Client: One arginine in a target loop is surrounded by side chains from my nanobody. The target is a starvation-inducible DNA-binding protein from an unclassified Rhizobium.

Target sequence: MEEVWPEPKRITSGKKSTRLKVVETRNVAAALTGLIADFFALYLKTKNFRWHVSGSHFREYHLLLDEQSAQILAAVEPMAARVRKLGATTLRSVGHVARLQRLLDNDQHYLEPRQMIAELLDDNRQIVDLLREAYELCNDNGDFVSLNLISDFTDDAEGRAWVLLSITQDENDE

Starting nanobody: QVQLQESGGGLVQAGGSLRLSCAASGSLSENYRMGWYRQAPGKQREFVAISIGNYTSIAGSVKGRFTISRDNAKNTVYLQMNSLEPEDTAVYYCNVRQWLERYWGQGTQVTVSA

A model of the two together, with the target as the first chain:
Amino acid sequence: MEEVWPEPKRITSGKKSTRLKVVETRNVAAALTGLIADFFALYLKTKNFRWHVSGSHFREYHLLLDEQSAQILAAVEPMAARVRKLGATTLRSVGHVARLQRLLDNDQHYLEPRQMIAELLDDNRQIVDLLREAYELCNDNGDFVSLNLISDFTDDAEGRAWVLLSITQDENDE
Amino acid sequence: QVQLQESGGGLVQAGGSLRLSCAASGSLSENYRMGWYRQAPGKQREFVAISIGNYTSIAGSVKGRFTISRDNAKNTVYLQMNSLEPEDTAVYYCNVRQWLERYWGQGTQVTVSA
């Protein structure tokens, strides 16, 4: 029989304490940590665009990007907590985020609101793709708790992309 | 300061393979990240693959066809691209990140003909 933890007083997951289980848990934790980095990067970019959007749709975009940035940030704590529950550590600094993020920053001085929306659409689609990669990893490792989190965040990201896509289609169909 | 040297691009027929390489030199930190991005004409630069430590991640659109590998002794990252499709046509950029620093290669053109 496996031993998950050497006599813990805390709530245990019931997971086996085999060497294989430890390696599989760290793979999932690493994937979640990479997602946290991407979510921080997307959060900041969404805030950047919120702070700098202008024009005739200012109020609508300002509020939308506030809502989307809040949803993105809200996913960070559950993922970080999950990494800790798996027995691993996670991000510690801005520099760590910068090394792990896969999404690209955008420091351009000026972007048209249409460009901002299009970039966020692409970024949210990339986030969906990255979440799907992590989903397959969790599934392969039998980590259904992490899988459930990823499923919820995937639905959220698809929702964000759907709203952004709808805006680009209305502007193009004028 | 970090310098990146990319190689391995070119013209290939659909279904073919290419192997890109990128050698990093200069002031590298112990835990730098290497990766690949690509940019097709008229599109934004997008993530392809990264390698940091023992962790790798590959974009879903190329999973199963592309593989990233790394030779730490040579500070070199490779992108093996199999089953290439015309949609893979792009300039492929090597990227290194360490702390808040980011470095890009000049890019290497990959063109996949039908």

Consultant: That is target R102, numbering each chain sequentially rather than by an antibody scheme. Binder Y37, F47, I50 and S57 all meet it. Every structure and binding effect here is predicted, not measured. Substitutions are always in the binder, and the residues they contact belong to the target.

Client: In CDR2, S57 hydrogen-bonds to target R102 and E133. In CDR3, R97 bonds to the A98 backbone and rests against Q101. Is S57P with R97N likely to make the binder stickier?

Consultant: No, it is predicted to be less sticky, with no reliable docking arrangement. Proline lacks serine's hydroxyl and asparagine lacks arginine's reach, so either could be responsible.

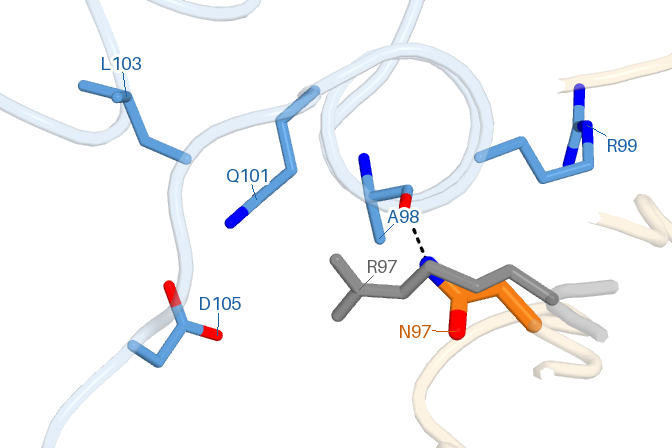
R97N near target A98, Q101 and D105, with the old side chain gray, the new one orange and target residues blue. Each close-up shows one of several predicted models, with close polar atoms joined by dashes; the text counts only contacts that most of the models share.

Client: Do S57Y and R97S, replacing those same contacts, give better affinity than the starting design?

Consultant: No, predicted affinity is far poorer, and the placement is again uncertain. Tyrosine may crowd the space serine fits, while serine at 97 may fall short of the target backbone.

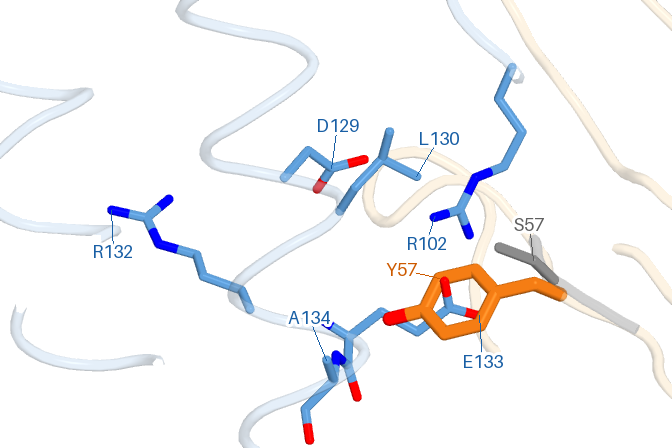
S57Y laid onto the earlier design's pose, near target R102, L130 and E133.

Client: I50, also in CDR2, lies against target R102. True or false: pairing I50T with S57I changes binding very little.

Consultant: False; modelled binding deteriorates sharply, leaving no trustworthy pose. Less nonpolar surface at 50 and no hydroxyl at 57 plausibly loosen the hold on that arginine.

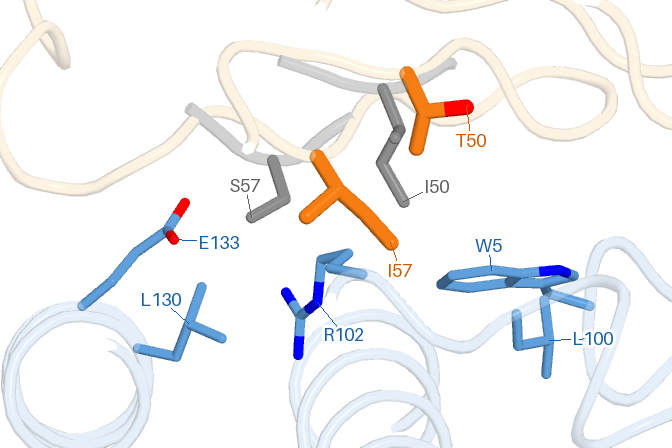
S57I and I50T near target L100, R102 and E133.

Client: Estimate whether I50T with R97W improves, impairs or maintains binding. It alters the contacts with target R102, A98 and Q101.

Consultant: It likely impairs binding severely. With no dependable complex to inspect, I can only infer that smaller threonine, bulky tryptophan or both fit poorly.

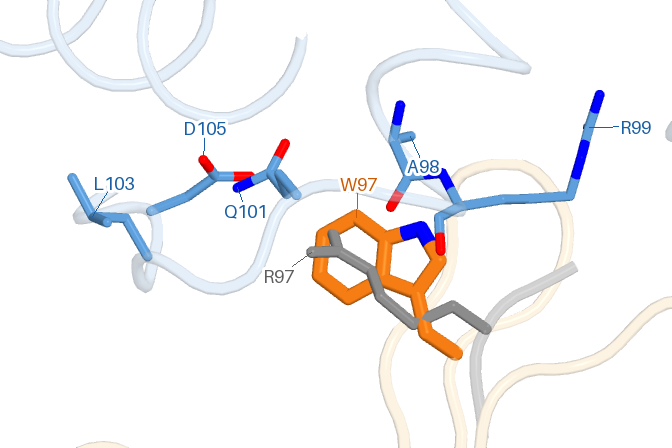
R97W near target A98, Q101 and D105.

Client: In CDR3, W99 grazes target G95, A98 and R99, while the binder's own R102 forms salt bridges with D105 and D107. Is W99G with R102H likely to be stickier?

Consultant: Yes, it is predicted to be stickier, and becomes the working design. G99 only brushes target A98, and H102 brushes L104. Binder S61 gains a hydrogen bond to D129, while R97 stops resting on Q101. Shedding a little-used ring might let the loop settle, but the contacts don't explain a gain that sacrifices salt bridges.

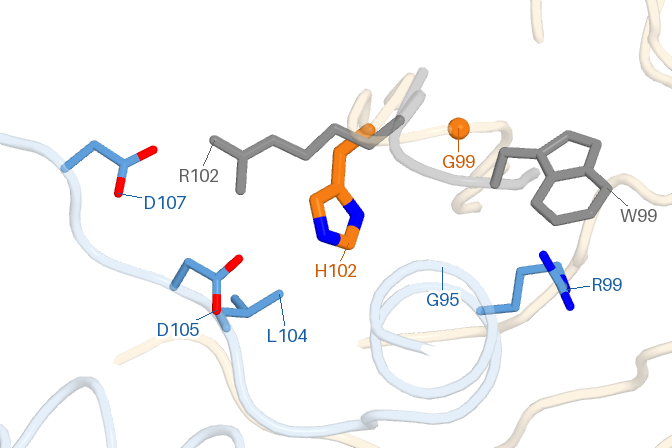
R102H and W99G near target G95, R99, L104, D105 and D107.

Client: R33 in CDR1 bonds to the backbone of target R99 and Q101, while I50 and S57 still hold target R102. Do R33K, I50K and S57T give better affinity than the working design?

Consultant: No, computed affinity is much poorer, with no convincing pose. Lysine at 50 would bring a positive charge beside the target arginine, though the other substitutions may contribute.

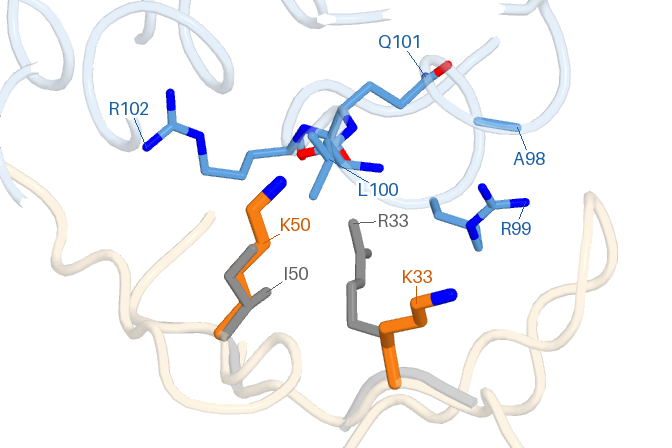
R33K and I50K laid onto the earlier design's pose, near target R99, Q101 and R102.

Client: Next are N31D, N54E and R97K. N31 in CDR1 skims target R99, N54 in CDR2 has no lasting partner, and R97 now contacts A98 and pairs with D105. True or false: binding changes very little.

Consultant: False; predicted binding improves, so all three carry forward. K97 keeps the bond to the A98 backbone without the salt bridge, D31 still skims R99, and E54 has no lasting partner. Added negative charge may suit the site's arginines, but no new contact accounts for the gain.

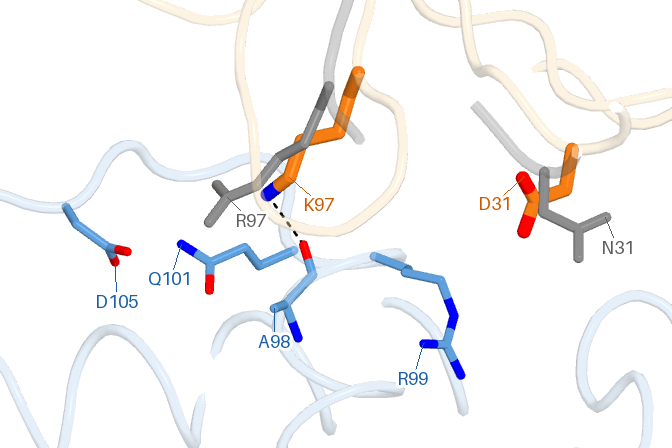
R97K and N31D near target A98, R99, Q101 and D105.

Client: Estimate the effect of R33F with S57D. R33 still bonds to the target's R99 and Q101 backbone, and S57 to R102 and E133.

Consultant: It likely impairs binding greatly. F33 leans on R99 without those bonds. D57 forms a salt bridge with target R102, but both its bond to E133 and binder I58's disappear. Aspartate may repel that glutamate, and new contacts from binder K63 and K97 apparently cannot compensate.

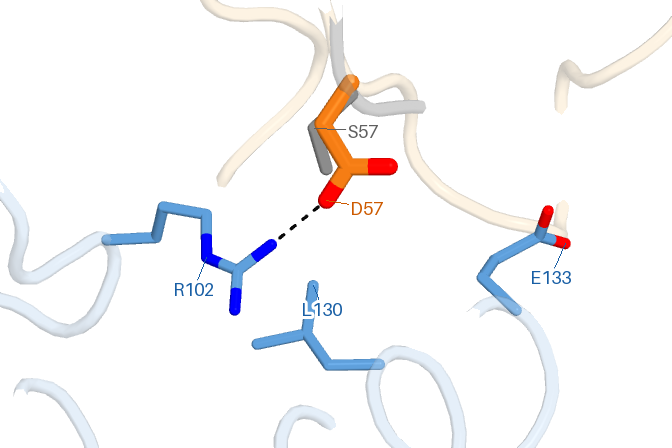
S57D near target R102, L130 and E133.

Client: Y55 in CDR2 sits against target A30, and binder L100 in CDR3 just reaches A98. Is Y55H with L100H likely to be stickier?

Consultant: No, it is expected to be less sticky. Neither histidine keeps a steady contact, perhaps because these alanines favor less polar neighbors.

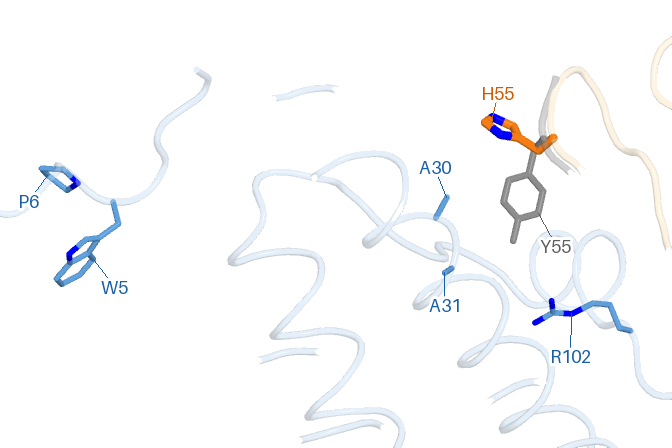
Y55H near target A30, A31 and R102.

Client: I58 in CDR2 bonds through its backbone to target E133, and H102 lightly touches L104. Do I58A and H102N give better affinity?

Consultant: No, predicted affinity is about equal, so the working design stands. A58 keeps the bond, which needs no particular side chain, and N102 has no steady contact. Gains at target R99 may offset losses at Q126 and D129.

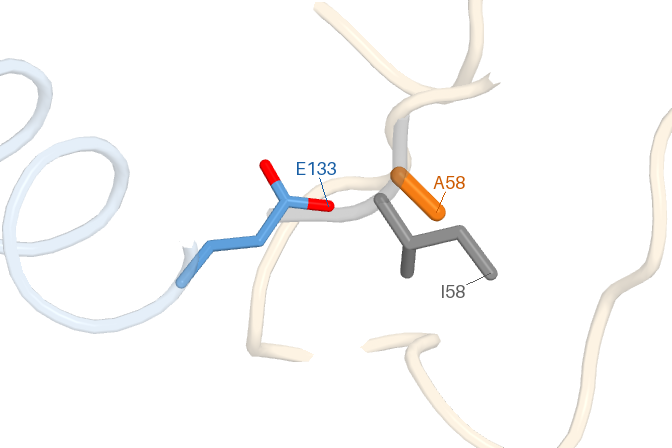
I58A beside target E133.

Client: R33 retains its two backbone partners, and I52 in CDR2 now rests on target W5. True or false: R33S with I52V changes binding very little.

Consultant: False; computed binding improves, and this mutant becomes the working design. S33 still bonds to the R99 backbone, and V52 nestles against target L100. Binder Y55, K97 and L100 add packing on A31, R99 and V94, respectively, although some contacts elsewhere go. Smaller side chains may allow closer seating, but neither substitution earns the credit alone.

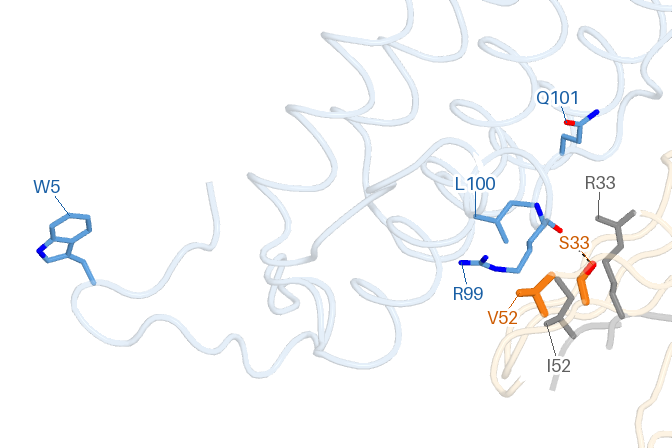
R33S and I52V near target W5, R99, L100 and Q101.

Client: Estimate the effect of I50F with G99I. I50 presses on target R102, and G99 passes lightly over G95, A98 and R99.

Consultant: It likely impairs binding heavily. F50 touches both target L100 and R102, I99 remains marginal, and binder Y55 loses a hydrogen bond to R102. The extra bulk may disturb the fit around that arginine.

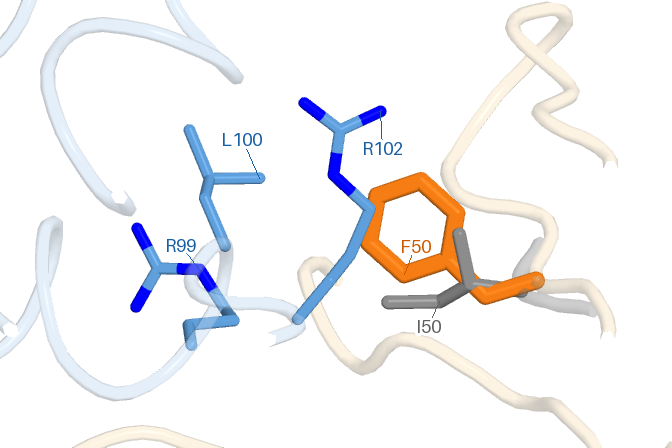
I50F near target R99, L100 and R102.

Client: G53 in CDR2 has no regular partner, while Y55 covers target A30 and A31 and bonds to R102. Is G53E with Y55L likely to be stickier?

Consultant: Yes, it is predicted to be stickier, and both join the working design. E53 lies against target H96 and hydrogen-bonds to it. L55 only grazes A30, A31, G34 and R102, and framework Q44 leaves E119 and D122. The new H96 contact is a plausible source of the gain, though it isn't isolated.

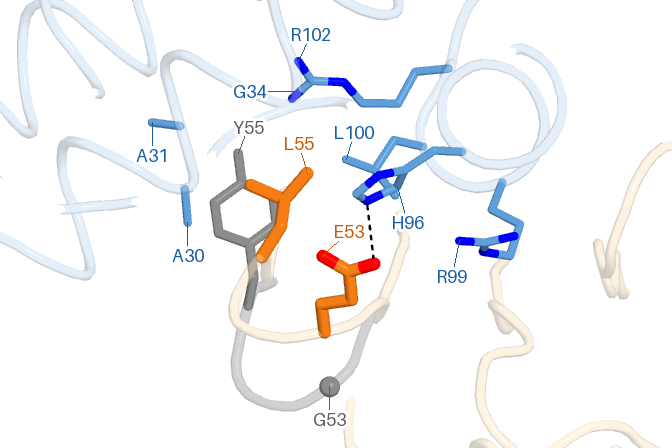
Y55L and G53E near target A30, A31, H96 and R102.

Client: V52 rests on target L100, and S57 still links R102 and E133. Do V52M and S57N give better affinity?

Consultant: No, modelled affinity is far poorer. M52 spreads onto R99 and N57 keeps a bond to R102, but the bonds from binder positions 57 and 58 to E133 vanish, as does E53's to H96. Longer side chains may displace CDR2.

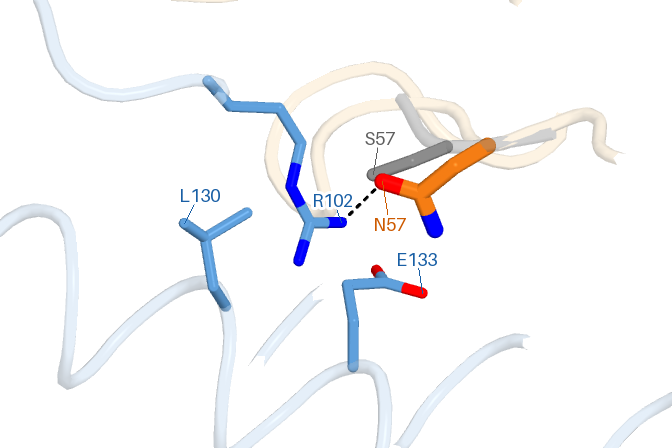
S57N near target R102, L130 and E133.

Client: Consider S33E, V52F and H102F. S33 bonds to the target's R99 backbone, V52 meets L100, and H102 now bonds to the A98 backbone. True or false: binding changes very little.

Consultant: False; predicted binding deteriorates badly, and no credible pose emerges. All three grow larger, and phenylalanine cannot make histidine's hydrogen bond, so crowding and lost bonding are both plausible.

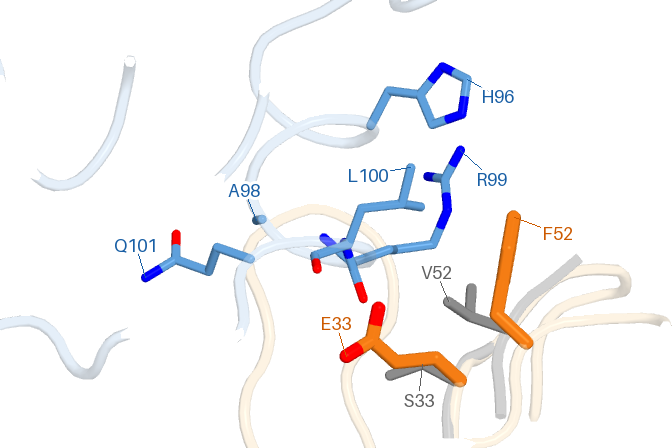
V52F and S33E laid onto the earlier design's pose, near target A98, R99 and L100.

Client: Estimate the effect of V52T with L55P, given V52's contact with target L100 and L55's light touch around A30.

Consultant: It likely impairs binding by a wide margin. T52 still meets L100 and P55 sits on A30, but binder E53 and K97 lose their bonds to H96 and the Q101 backbone. Proline may distort CDR2, and threonine is a more polar partner for leucine.

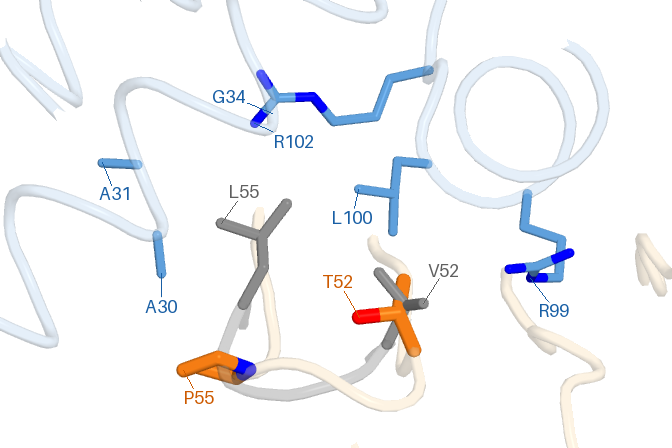
L55P and V52T near target A30, A31, R99 and L100.

Client: L55 still grazes the A30 patch, K97 lies along target R99 and bonds to the Q101 backbone, and H102 bonds to the A98 backbone. Are L55W, K97W and H102Y likely to make it stickier?

Consultant: No, it is predicted to be much less sticky. W55 covers target A30, G34, L100 and R102, W97 covers A98 and R99, and Y102 bonds to Q101. Yet binder E53 loses its H96 bond, E54 its salt bridge with R26, and L100 its contact with V94. The large rings may push their neighbors out of position.

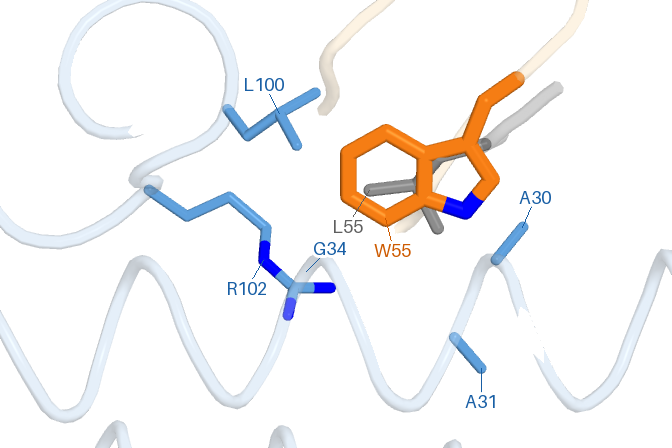
L55W near target A30, G34, L100 and R102.

Client: Which design comes out best overall?

Consultant: The working design reached with G53E and Y55L, which also carries N31D, R33S, I52V, N54E, R97K, W99G and R102H. It is predicted to bind far better than the start, with a confidently modelled interface.

Final sequence: QVQLQESGGGLVQAGGSLRLSCAASGSLSEDYSMGWYRQAPGKQREFVAISVEELTSIAGSVKGRFTISRDNAKNTVYLQMNSLEPEDTAVYYCNVKQGLEHYWGQGTQVTVSA

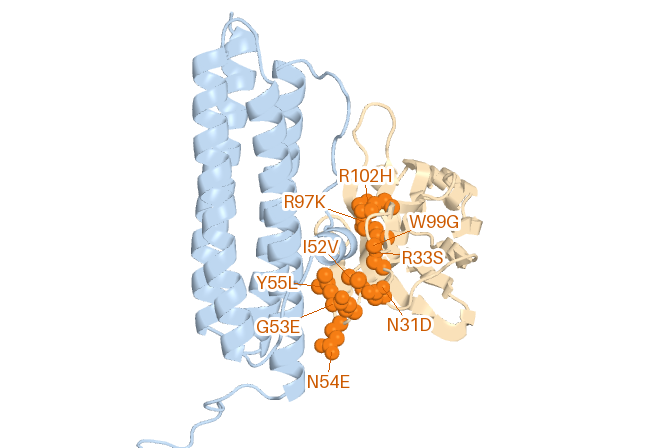
The whole final complex, with the target pale blue, the binder pale orange and side chains that differ from the start as orange spheres.

Client: What does this target want from a binder?

Consultant: The predictions favor enclosing target R102 with binder Y37, F47 and I50, while small, polar S57 links it to E133. Every mutant altering 50 or 57 fares worse, although always with other substitutions present. Binder Y37, R45 and W104 cover target L104, and position 58 works through its backbone, apparently tolerating alanine.

Along the target's A98 to Q101 stretch, they favor slim hydrogen-bonding side chains: S33, K97 and H102. Compact, nonpolar V52 suits target L100, binder L100 suits V94, and G99 and L55 need only light contact. Acidic D31, E53 and E54 meet target R99, H96 and R26, while binder K63 pairs with E136.

They disfavor added aromatic bulk at 33, 50, 52 and 97, proline at 55 or 57, and new contacts that cost the hydrogen bonds to target E133 or H96.